Mutating a minibinder against a DUF600 family protein

The target is a DUF600 family protein from Bhargavaea.

Target sequence: MDTTNLETTTQQLIETIIESVPADWDKIMFYGENRGERADYFYYFFRKDSPEFLPDAEMHYILDLDPTDYHEQTDKINHLILKLAGEFKALGREPFTTMTLMIDDAGGLDLNYGYDPLPFGRAEDYEMKFTKKYVVPEWKARGGRPEKSAMRRVFELFFK

Starting binder sequence: MTKKERLLKYRGIFYNFLQNPDMDEEYVKKELIEMLKYLNEQFGSSFDFSGSDLDELAFFIALLIERFARKVKEEEEKEEQ

In silico complex, binder last:
């Protein structure tokens, strides 16, 4: 059984995720969904040697990224998720519905697939579940503490 | 209560929590869970935080309040056009 296409697409997806992170990082925690005609994903990354992290959904806003470049990267990642699922089918495998990918800056890589059907309109519940399971414990292990910075940004949006 | 007024209220509760370590822990958890219930509803989520510790609740408050503030700002900008 020739798995070359699957391996190549997996490598392309990992490289594309890494390239999309616009800062120094030492850990990326990625979750992807294959819904057939479209994909969705989110990830969190931790800054190098720090409890500081960013969700991908806010990074373009917080880091003032070019919206066109950001959307191009989002589209590329979604395309690669769908391509990867298609390569499962091409090998006669059931395509995954979910994937979880943990990447560190020391070459660590942990990729897992899920096959449960995805419900409509529940992406926020899955993100909260993922965040509670993986992101919060990592943040705590790095000495993360509740802090005012997010609330300061909230205040500045409306009250300068 | 307007969404902006709610943001101010929630900011005040969160800052008070951060600056007052003498507050009763169970009372603070109850307040943070109520805040999270409202914030989740704004995003169509019913995720249950009742088993969470204070640091975890504070983590999610910080995350979701910023997302909610952006949502409110976007709605405000649409109304001005």
């Amino acid at each position: 059984m020739d798995t070359t296409n699957l391996e190549t697409t997996t490598q392309q997806l990992i490289e594309t995720i890494i390239e999309s992170v616009p800062a120094d990082w030492d850990k990326i925690m990625f979750y992807g969904e294959n819904r057939g005609e479209r994909a969705d994903y989110f990830y969190y990354f931790f800054r190098k040697d720090s409890p500081e992290f960013l969700p991908d959904a806010e990074m373009h806003y917080i880091l003032d990224l070019d919206p066109t470049d950001y959307h191009e990267q989002t589209d590329k990642i979604n395309h690669l998720i769908l391509k990867l699922a298609g390569e499962f089918k091409a090998l006669g495998r059931e395509p995954f519905t979910t994937m979880t990918l943990m990447i560190d800056d020391a070459g660590g890589l942990d990729l897992n697939y899920g096959y449960d059907p995805l419900p409509f309109g529940r992406a926020e519940d899955y993100e909260m579940k993922f965040t509670k399971k993986y992101v919060v414990p990592e943040w705590k292990a790095r000495g993360g503490r509740p802090e005012k910075s997010a609330m300061r940004r909230v205040f500045e949006l409306f009250f300068k | 209560m307007t969404k902006k007024e709610r943001l101010l209220k929630y900011r005040g509760i969160f800052y008070n929590f951060l600056q007052n370590p003498d507050m009763d822990e169970e009372y603070v958890k109850k307040e943070l869970i109520e805040m999270l219930k409202y914030l989740n509803e704004q995003f169509g989520s019913s995720f249950d935080f009742s088993g969470s510790d204070l640091d975890e609740l504070a983590f999610f408050i910080a995350l979701l309040i910023e997302r909610f503030a952006r949502k409110v700002k976007e709605e405000e900008e649409k109304e001005e056009q």

All structures and outcomes here are model predictions, not experimental results.

Design 1. The mutations are L8D+Y10W+A69L. In the starting binder, our first reference, L8 rests on target F159, A69 rests on target V154, and Y10 has no stable contact. Together they give a predicted affinity that is compromised. The pose shifts, L69 meets target F158 instead, and neither D8 nor W10 holds a contact. Putting a charge beside a phenylalanine may contribute, but the three effects cannot be separated.

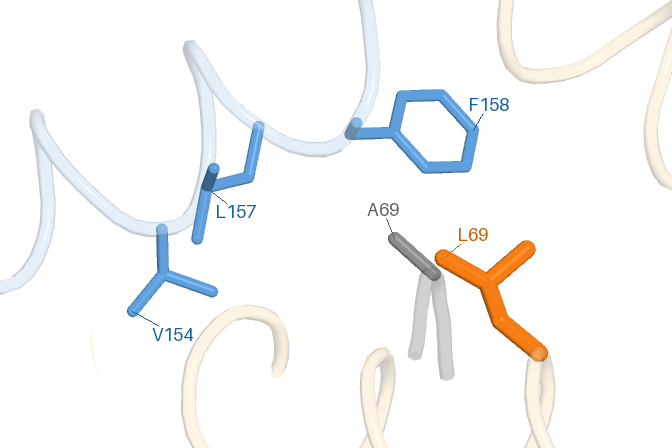
A69L near target V154, L157 and F158, with the old side chain gray, the new one orange and target residues blue. Dashes in these pictures mark polar contacts in a single prediction; the description keeps to bonds found in a majority of the models.

Design 2. A69G on its own removes the methyl group that meets target V154. With it in place, the binder is predicted to fall far short of the reference. G69 only grazes target L157 and F158, and binder R67 loses its salt bridge to target E124. Glycine probably costs both a snug contact and some stability in the binder's third helix.

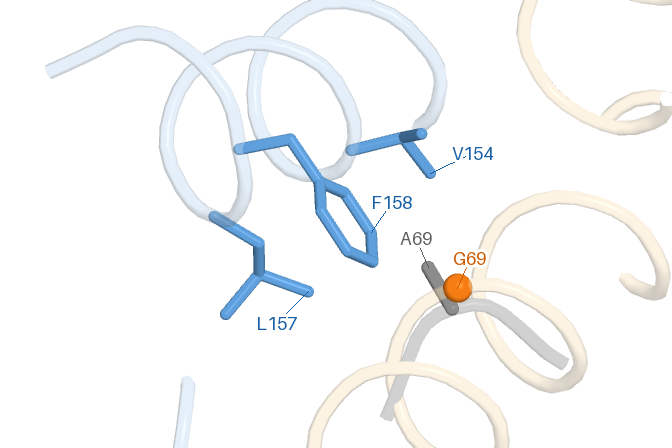
A69G with target V154, L157 and F158.

Design 3. Next comes Y15P+E56N+L63E. Binder Y15 lies against target K148, E56 touches target V136 and forms a salt bridge with K132, and L63 brushes target Y44, P55 and E58. This binder is expected to grip the target far worse, and no reliable pose emerges. Each mutation is suspect: proline disrupts helices, asparagine cannot form the salt bridge, and glutamate brings negative charge near target E58.

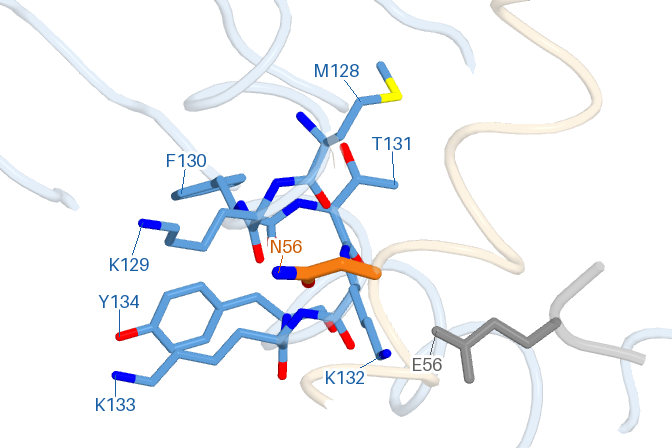
E56N laid onto the reference pose, with target M128 through Y134.

Design 4. F47W enlarges a binder loop residue that nestles against target M128, K129 and K132 while its backbone hydrogen-bonds to D125. Once it is made, the modelled interaction is severely undermined. W47 keeps only M128, and the backbone bonds from binder positions 46 and 47 to target D125 both disappear. The larger ring seems to pry the loop out of position.

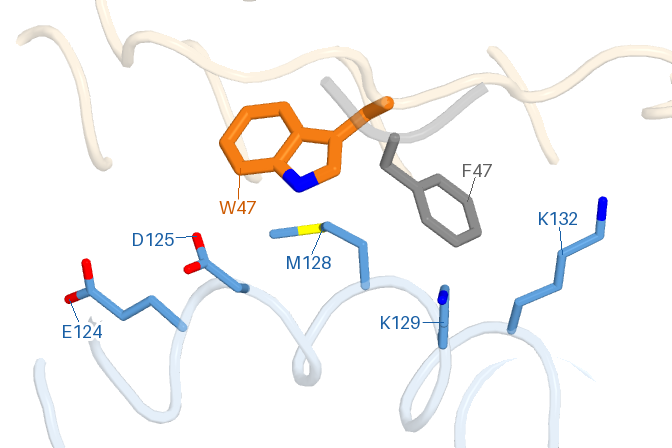
F47W with target E124, D125, M128, K129 and K132.

Design 5. Consider L18M+R67K+R70L. Binder L18 touches target P146, E147 and K148, R67 forms salt bridges with target E58, E124 and E127, and R70 pairs with target E58 and leans on Y61. The takeaway is that predicted binding holds about steady, and the reference stays. M18 keeps P146, K67 keeps E124 and E127, and L70 keeps Y61. The lost bridges to E58 may be dispensable in this combination, or gains and losses may cancel.

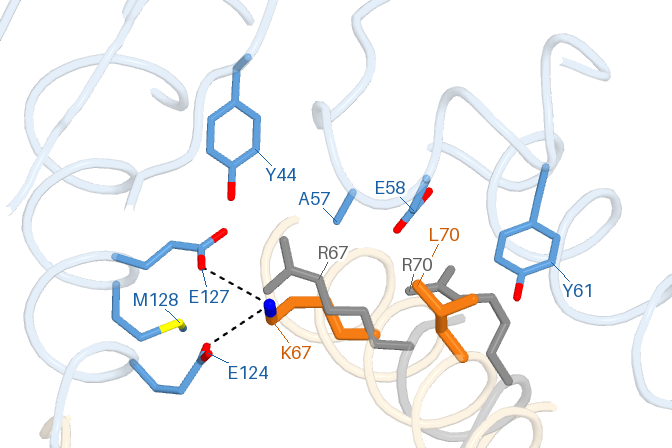
R67K and R70L with target residues including E58, Y61, E124 and E127.

Design 6. R67H replaces the binder arginine that reaches target E58, E124 and E127. Introduced alone, it gives a computed affinity that is badly compromised. The model finds no convincing pose. Histidine is shorter and mostly uncharged at neutral pH, so it is probably a poor partner for this cluster of acids.

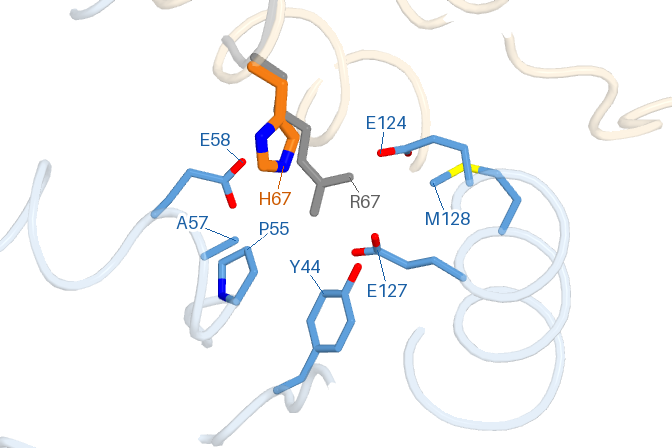
R67H laid onto the reference pose, with target residues including E58, E124 and E127.

Design 7. The mutations are Q19H+F47Y+F59G. Binder Q19 touches target K148, F47 sits on target M128, K129 and K132, and F59 fits among target F53, T131, V135, V136 and W139. With these in place, the binder is predicted to underperform the reference by a wide margin. Its placement is uncertain. Emptying the hydrophobic pocket around F59 is a likely cause, though the other two mutations may share the blame.

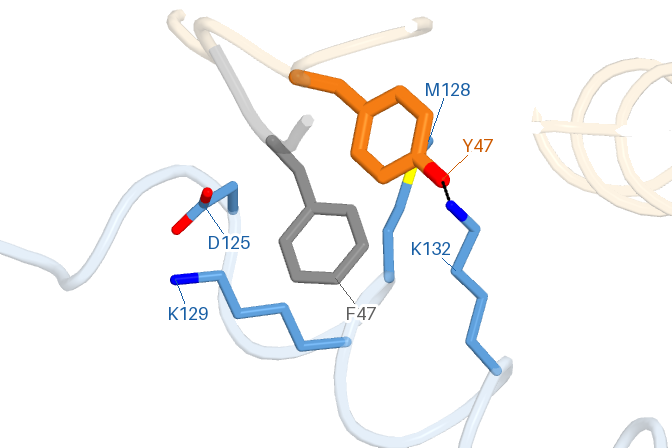
F47Y with target D125, M128, K129 and K132.

Design 8. A69V puts a branched side chain where binder alanine meets target V154. With it, the binder is expected to grip the target much worse. V69 has no lasting contact, and the first helix rearranges, with binder K4 and L8 leaving target F158 and F159. Valine suits helices less well than alanine and may crowd this spot. Since glycine also fares poorly, the fit seems narrow.

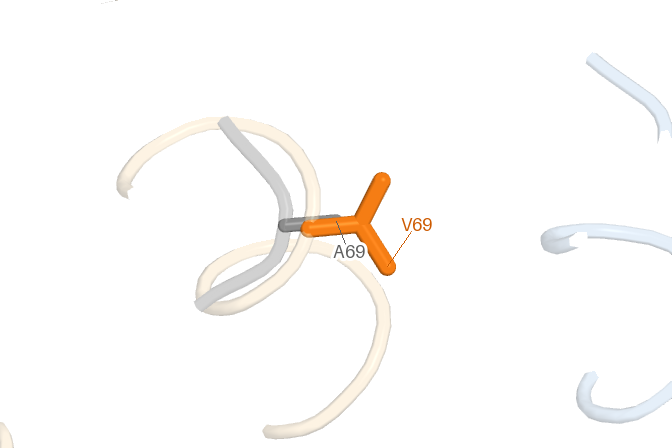
A69V with the old binder laid onto the new pose and no target residue close enough to draw.

Design 9. In F14Y+F59W+K73E, the binder residues replaced are F14 on target M151, F59 in its pocket, and K73, which lies on target F158 and hydrogen-bonds to the L157 backbone. Once these are made, the predicted interaction is greatly weakened. Y14 keeps M151, but E73 loses its partners. W59 no longer reaches target T131 or V135, and neighbouring binder F60 loses target T131 and V136. Tryptophan may be too bulky to seat properly, although it is not tested alone.

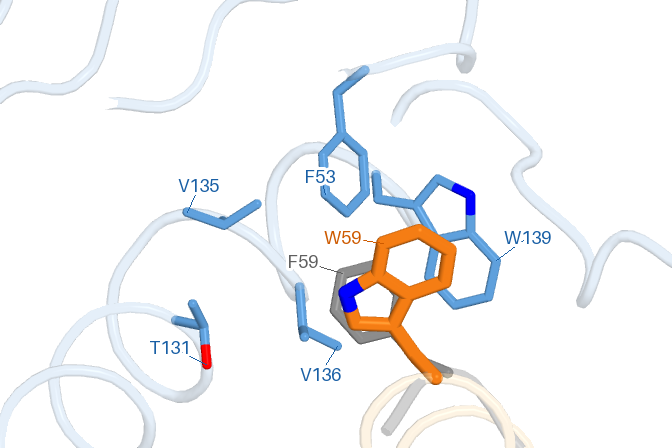
F59W with target F53, T131, V135, V136 and W139.

Design 10. Next is S46K+S52F+K73T. Binder S46 bonds through its backbone to target D125, S52 skims target K132, and K73 engages target L157 and F158. The upshot is that predicted binding deteriorates. K46 retains the backbone bond and F52 settles on K132, but T73 only grazes L157. Losing the long lysine, along with binder Y15 and L18 slipping off target K148, may outweigh the added packing.

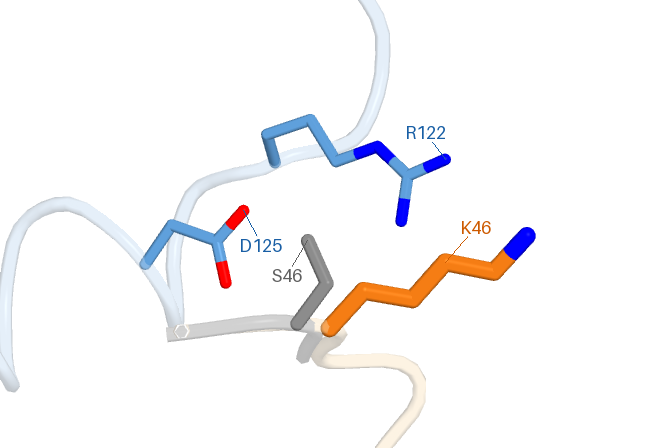
S46K with target R122 and D125.

Design 11. F59Y adds a single hydroxyl to the binder ring held among target F53, T131, V135, V136 and W139. It gives a predicted affinity that is sharply reduced. No dependable pose remains. The pocket probably has neither room nor a hydrogen-bond partner for the hydroxyl, and because this mutation stands alone, it shows how selective the site appears to be.

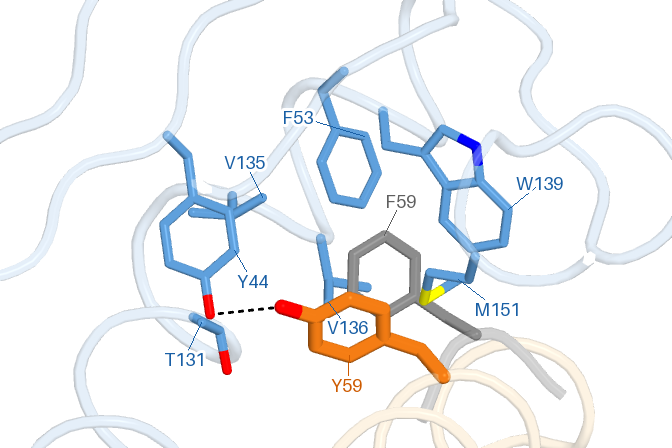
F59Y with target Y44, F53, T131, V135, V136, W139 and M151.

Design 12. E56W replaces the binder glutamate that lies along target K132 and V136 and pairs with the lysine's charge. With it in place, the binder appears in the model to fall well below the reference. The complex cannot be placed with confidence. Tryptophan gives up the salt bridge and may crowd the nearby aromatic residues, binder F59 and F60.

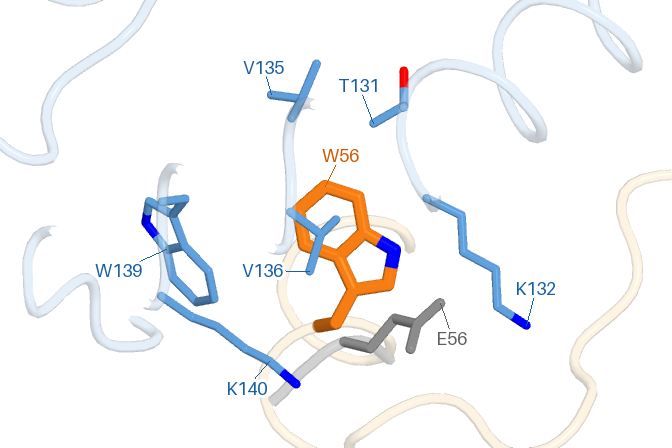
E56W laid onto the reference pose, with target T131, K132, V135, V136, W139 and K140.

Design 13. F43L trims a residue in the binder's second helix that rests on target E124. With it, the binder is predicted to grip the target better, and this design becomes the reference. L43 scarcely reaches E124, while binder S46 gains another hydrogen bond to target D125. An aromatic ring offers little to a carboxylate, and the smaller leucine may let the adjoining loop settle closer.

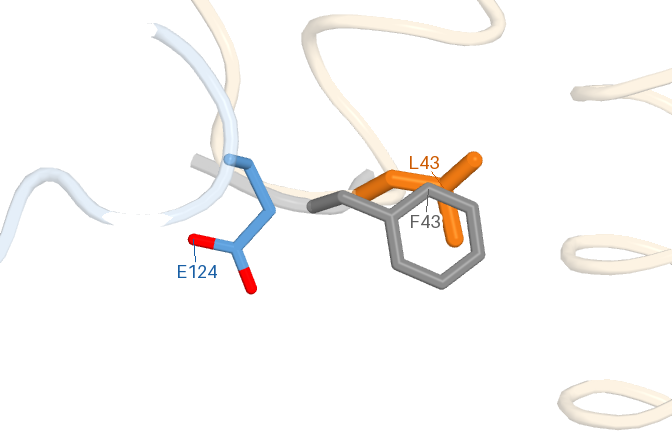
F43L with target E124.

Design 14. L7A+Y15E+A58S is added on top of F43L. In the reference, binder L7 touches target F158, Y15 touches target K148 and M151, and A58 touches target P146. Once these are made, the computed interaction is strengthened, and all three carry forward into the new reference. A7 nearly loses F158, E15 keeps M151 with no salt bridge to K148, and S58 stays on P146. Binder L8 now reaches target F158, and R11 gains target V154 and a hydrogen bond to the M151 backbone. The first helix may sit better, but no single mutation can be credited.

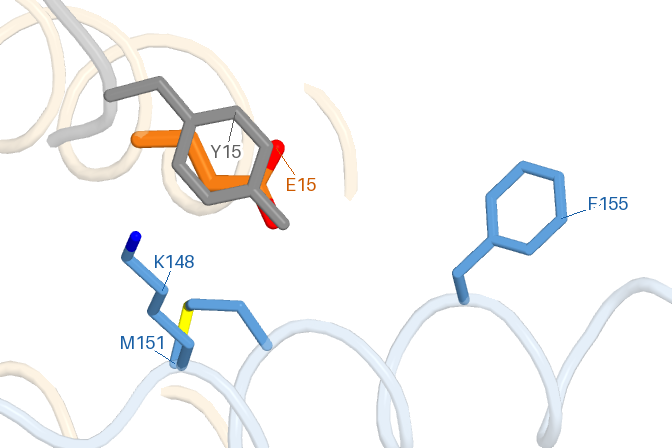
Y15E with target K148, M151 and F155.

Design 15. F68Y alters a residue in the binder's third helix with no stable target contact. The takeaway is that predicted binding deteriorates steeply. Y68 reaches target L157 and F158, but binder K4 and L8 lose F158, and R11 loses its bond to the target M151 backbone. The new contact seems to come at the expense of the first helix's seating.

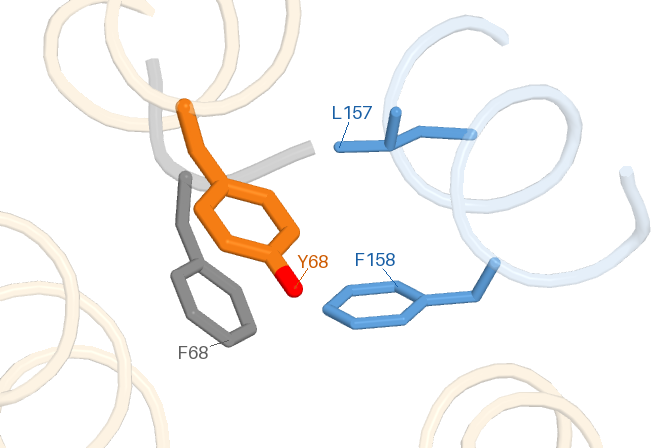
F68Y with target L157 and F158.

Design 16. The mutations are I65L+R67K+A69G. Binder I65 rests on target M151, R67 now hydrogen-bonds to target Y44 and pairs with E58 and E127, and A69 touches target V154 and F158. Together they give a modelled affinity that is heavily compromised. L65 moves to target F155, K67 keeps only E127, and G69 makes just glancing contact. A69G is damaging alone in design 2, so it probably accounts for part of the loss.

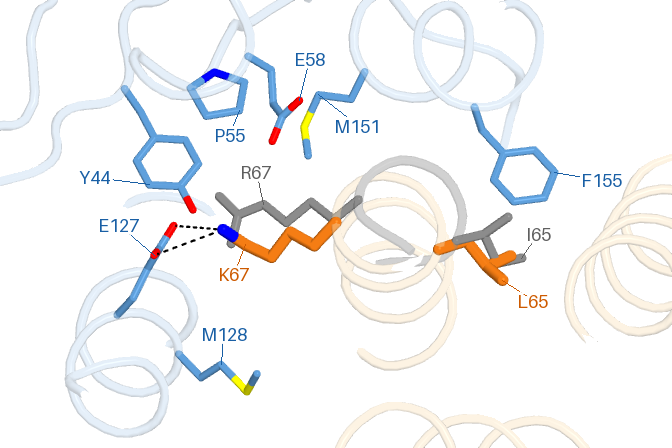
R67K and I65L with target residues including Y44, E58, E127, M151 and F155.

Design 17. In Q19E+A62V+R67K, binder Q19 starts with no stable contact, A62 brushes target A150 and M151, and R67 holds target Y44, E58 and E127. With these in place, the binder is predicted to trail the reference by a long way. E19 gains a salt bridge to target K148, V62 reaches target V154, and K67 pairs with target E124 and E127. However, the first helix loses the same contacts as in design 15, perhaps because valine crowds a tight space.

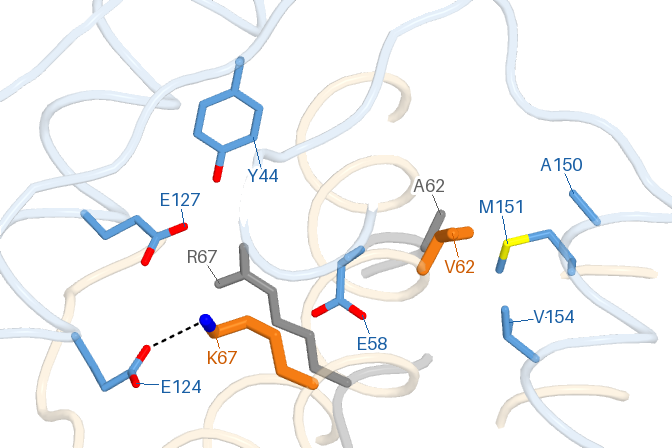
R67K and A62V with target residues including Y44, E58, E124, E127, A150, M151 and V154.

Design 18. R67K alone changes the binder residue that bonds to target Y44, E58 and E127. With it, the binder is expected to grip the target worse. K67 keeps both salt bridges but drops the Y44 hydrogen bond, and binder R11 loses its bond to the target M151 backbone. Arginine's broader head seems to matter here beyond its charge. That could explain why lysine is tolerated in design 5, whose reference lacks the Y44 bond, though other mutations accompany it there.

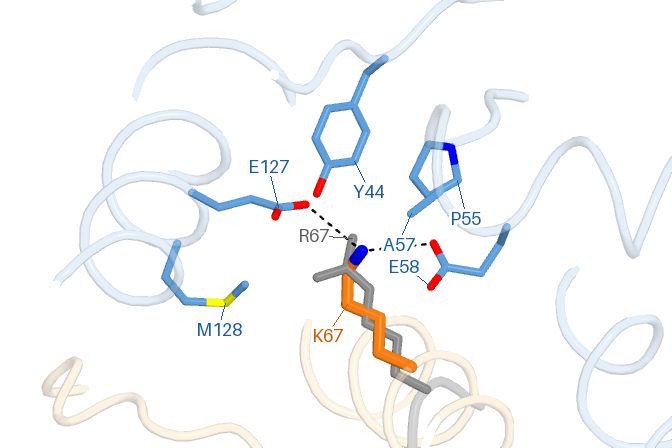
R67K with target Y44, P55, A57, E58, E127 and M128.

The best design overall is design 14, which carries L7A+Y15E+F43L+A58S. It has a confidently modelled interface and is predicted to bind far better than the starting binder.

Final binder sequence: MTKKERALKYRGIFENFLQNPDMDEEYVKKELIEMLKYLNEQLGSSFDFSGSDLDELSFFIALLIERFARKVKEEEEKEEQ

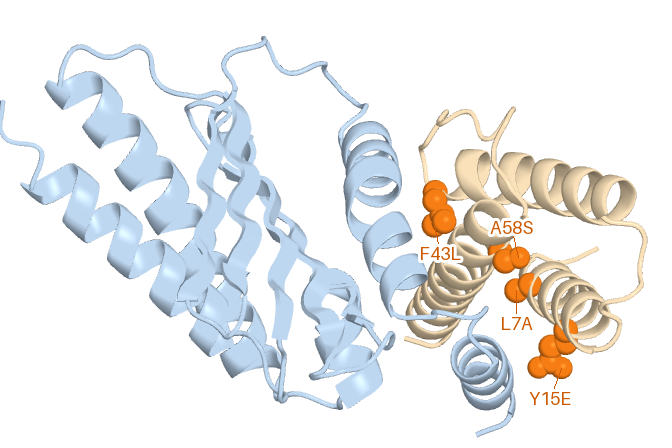
The final complex, with the target pale blue, the binder pale orange and side chains that differ from the start as orange spheres.

What does this target want from a binder? The predictions favor phenylalanine at binder position 59, in the pocket lined by target F53, T131, V135, V136 and W139, and at position 47, against target M128, K129 and K132. Binder F60 packs between these sites, though it is never varied. Around them, the predictions favor complementary polar groups: glutamate at 56 for target K132, arginine at 67 for target Y44, E58 and E127, and a loop at 45 to 47 that hydrogen-bonds to target D125, helped by leucine at 43.

Along the target surface from M151 to F159, the favored binder has alanine at 69 and a first helix seated so that L8 and R11 make close contact. Lysine at 73 may also help, although it is only changed alongside other residues. The predictions argue against enlarging F47, adding a hydroxyl at 59 or 68, putting glycine or valine at 69, and giving up the charges at 56 and 67. They also give little reward to a new contact that displaces existing ones.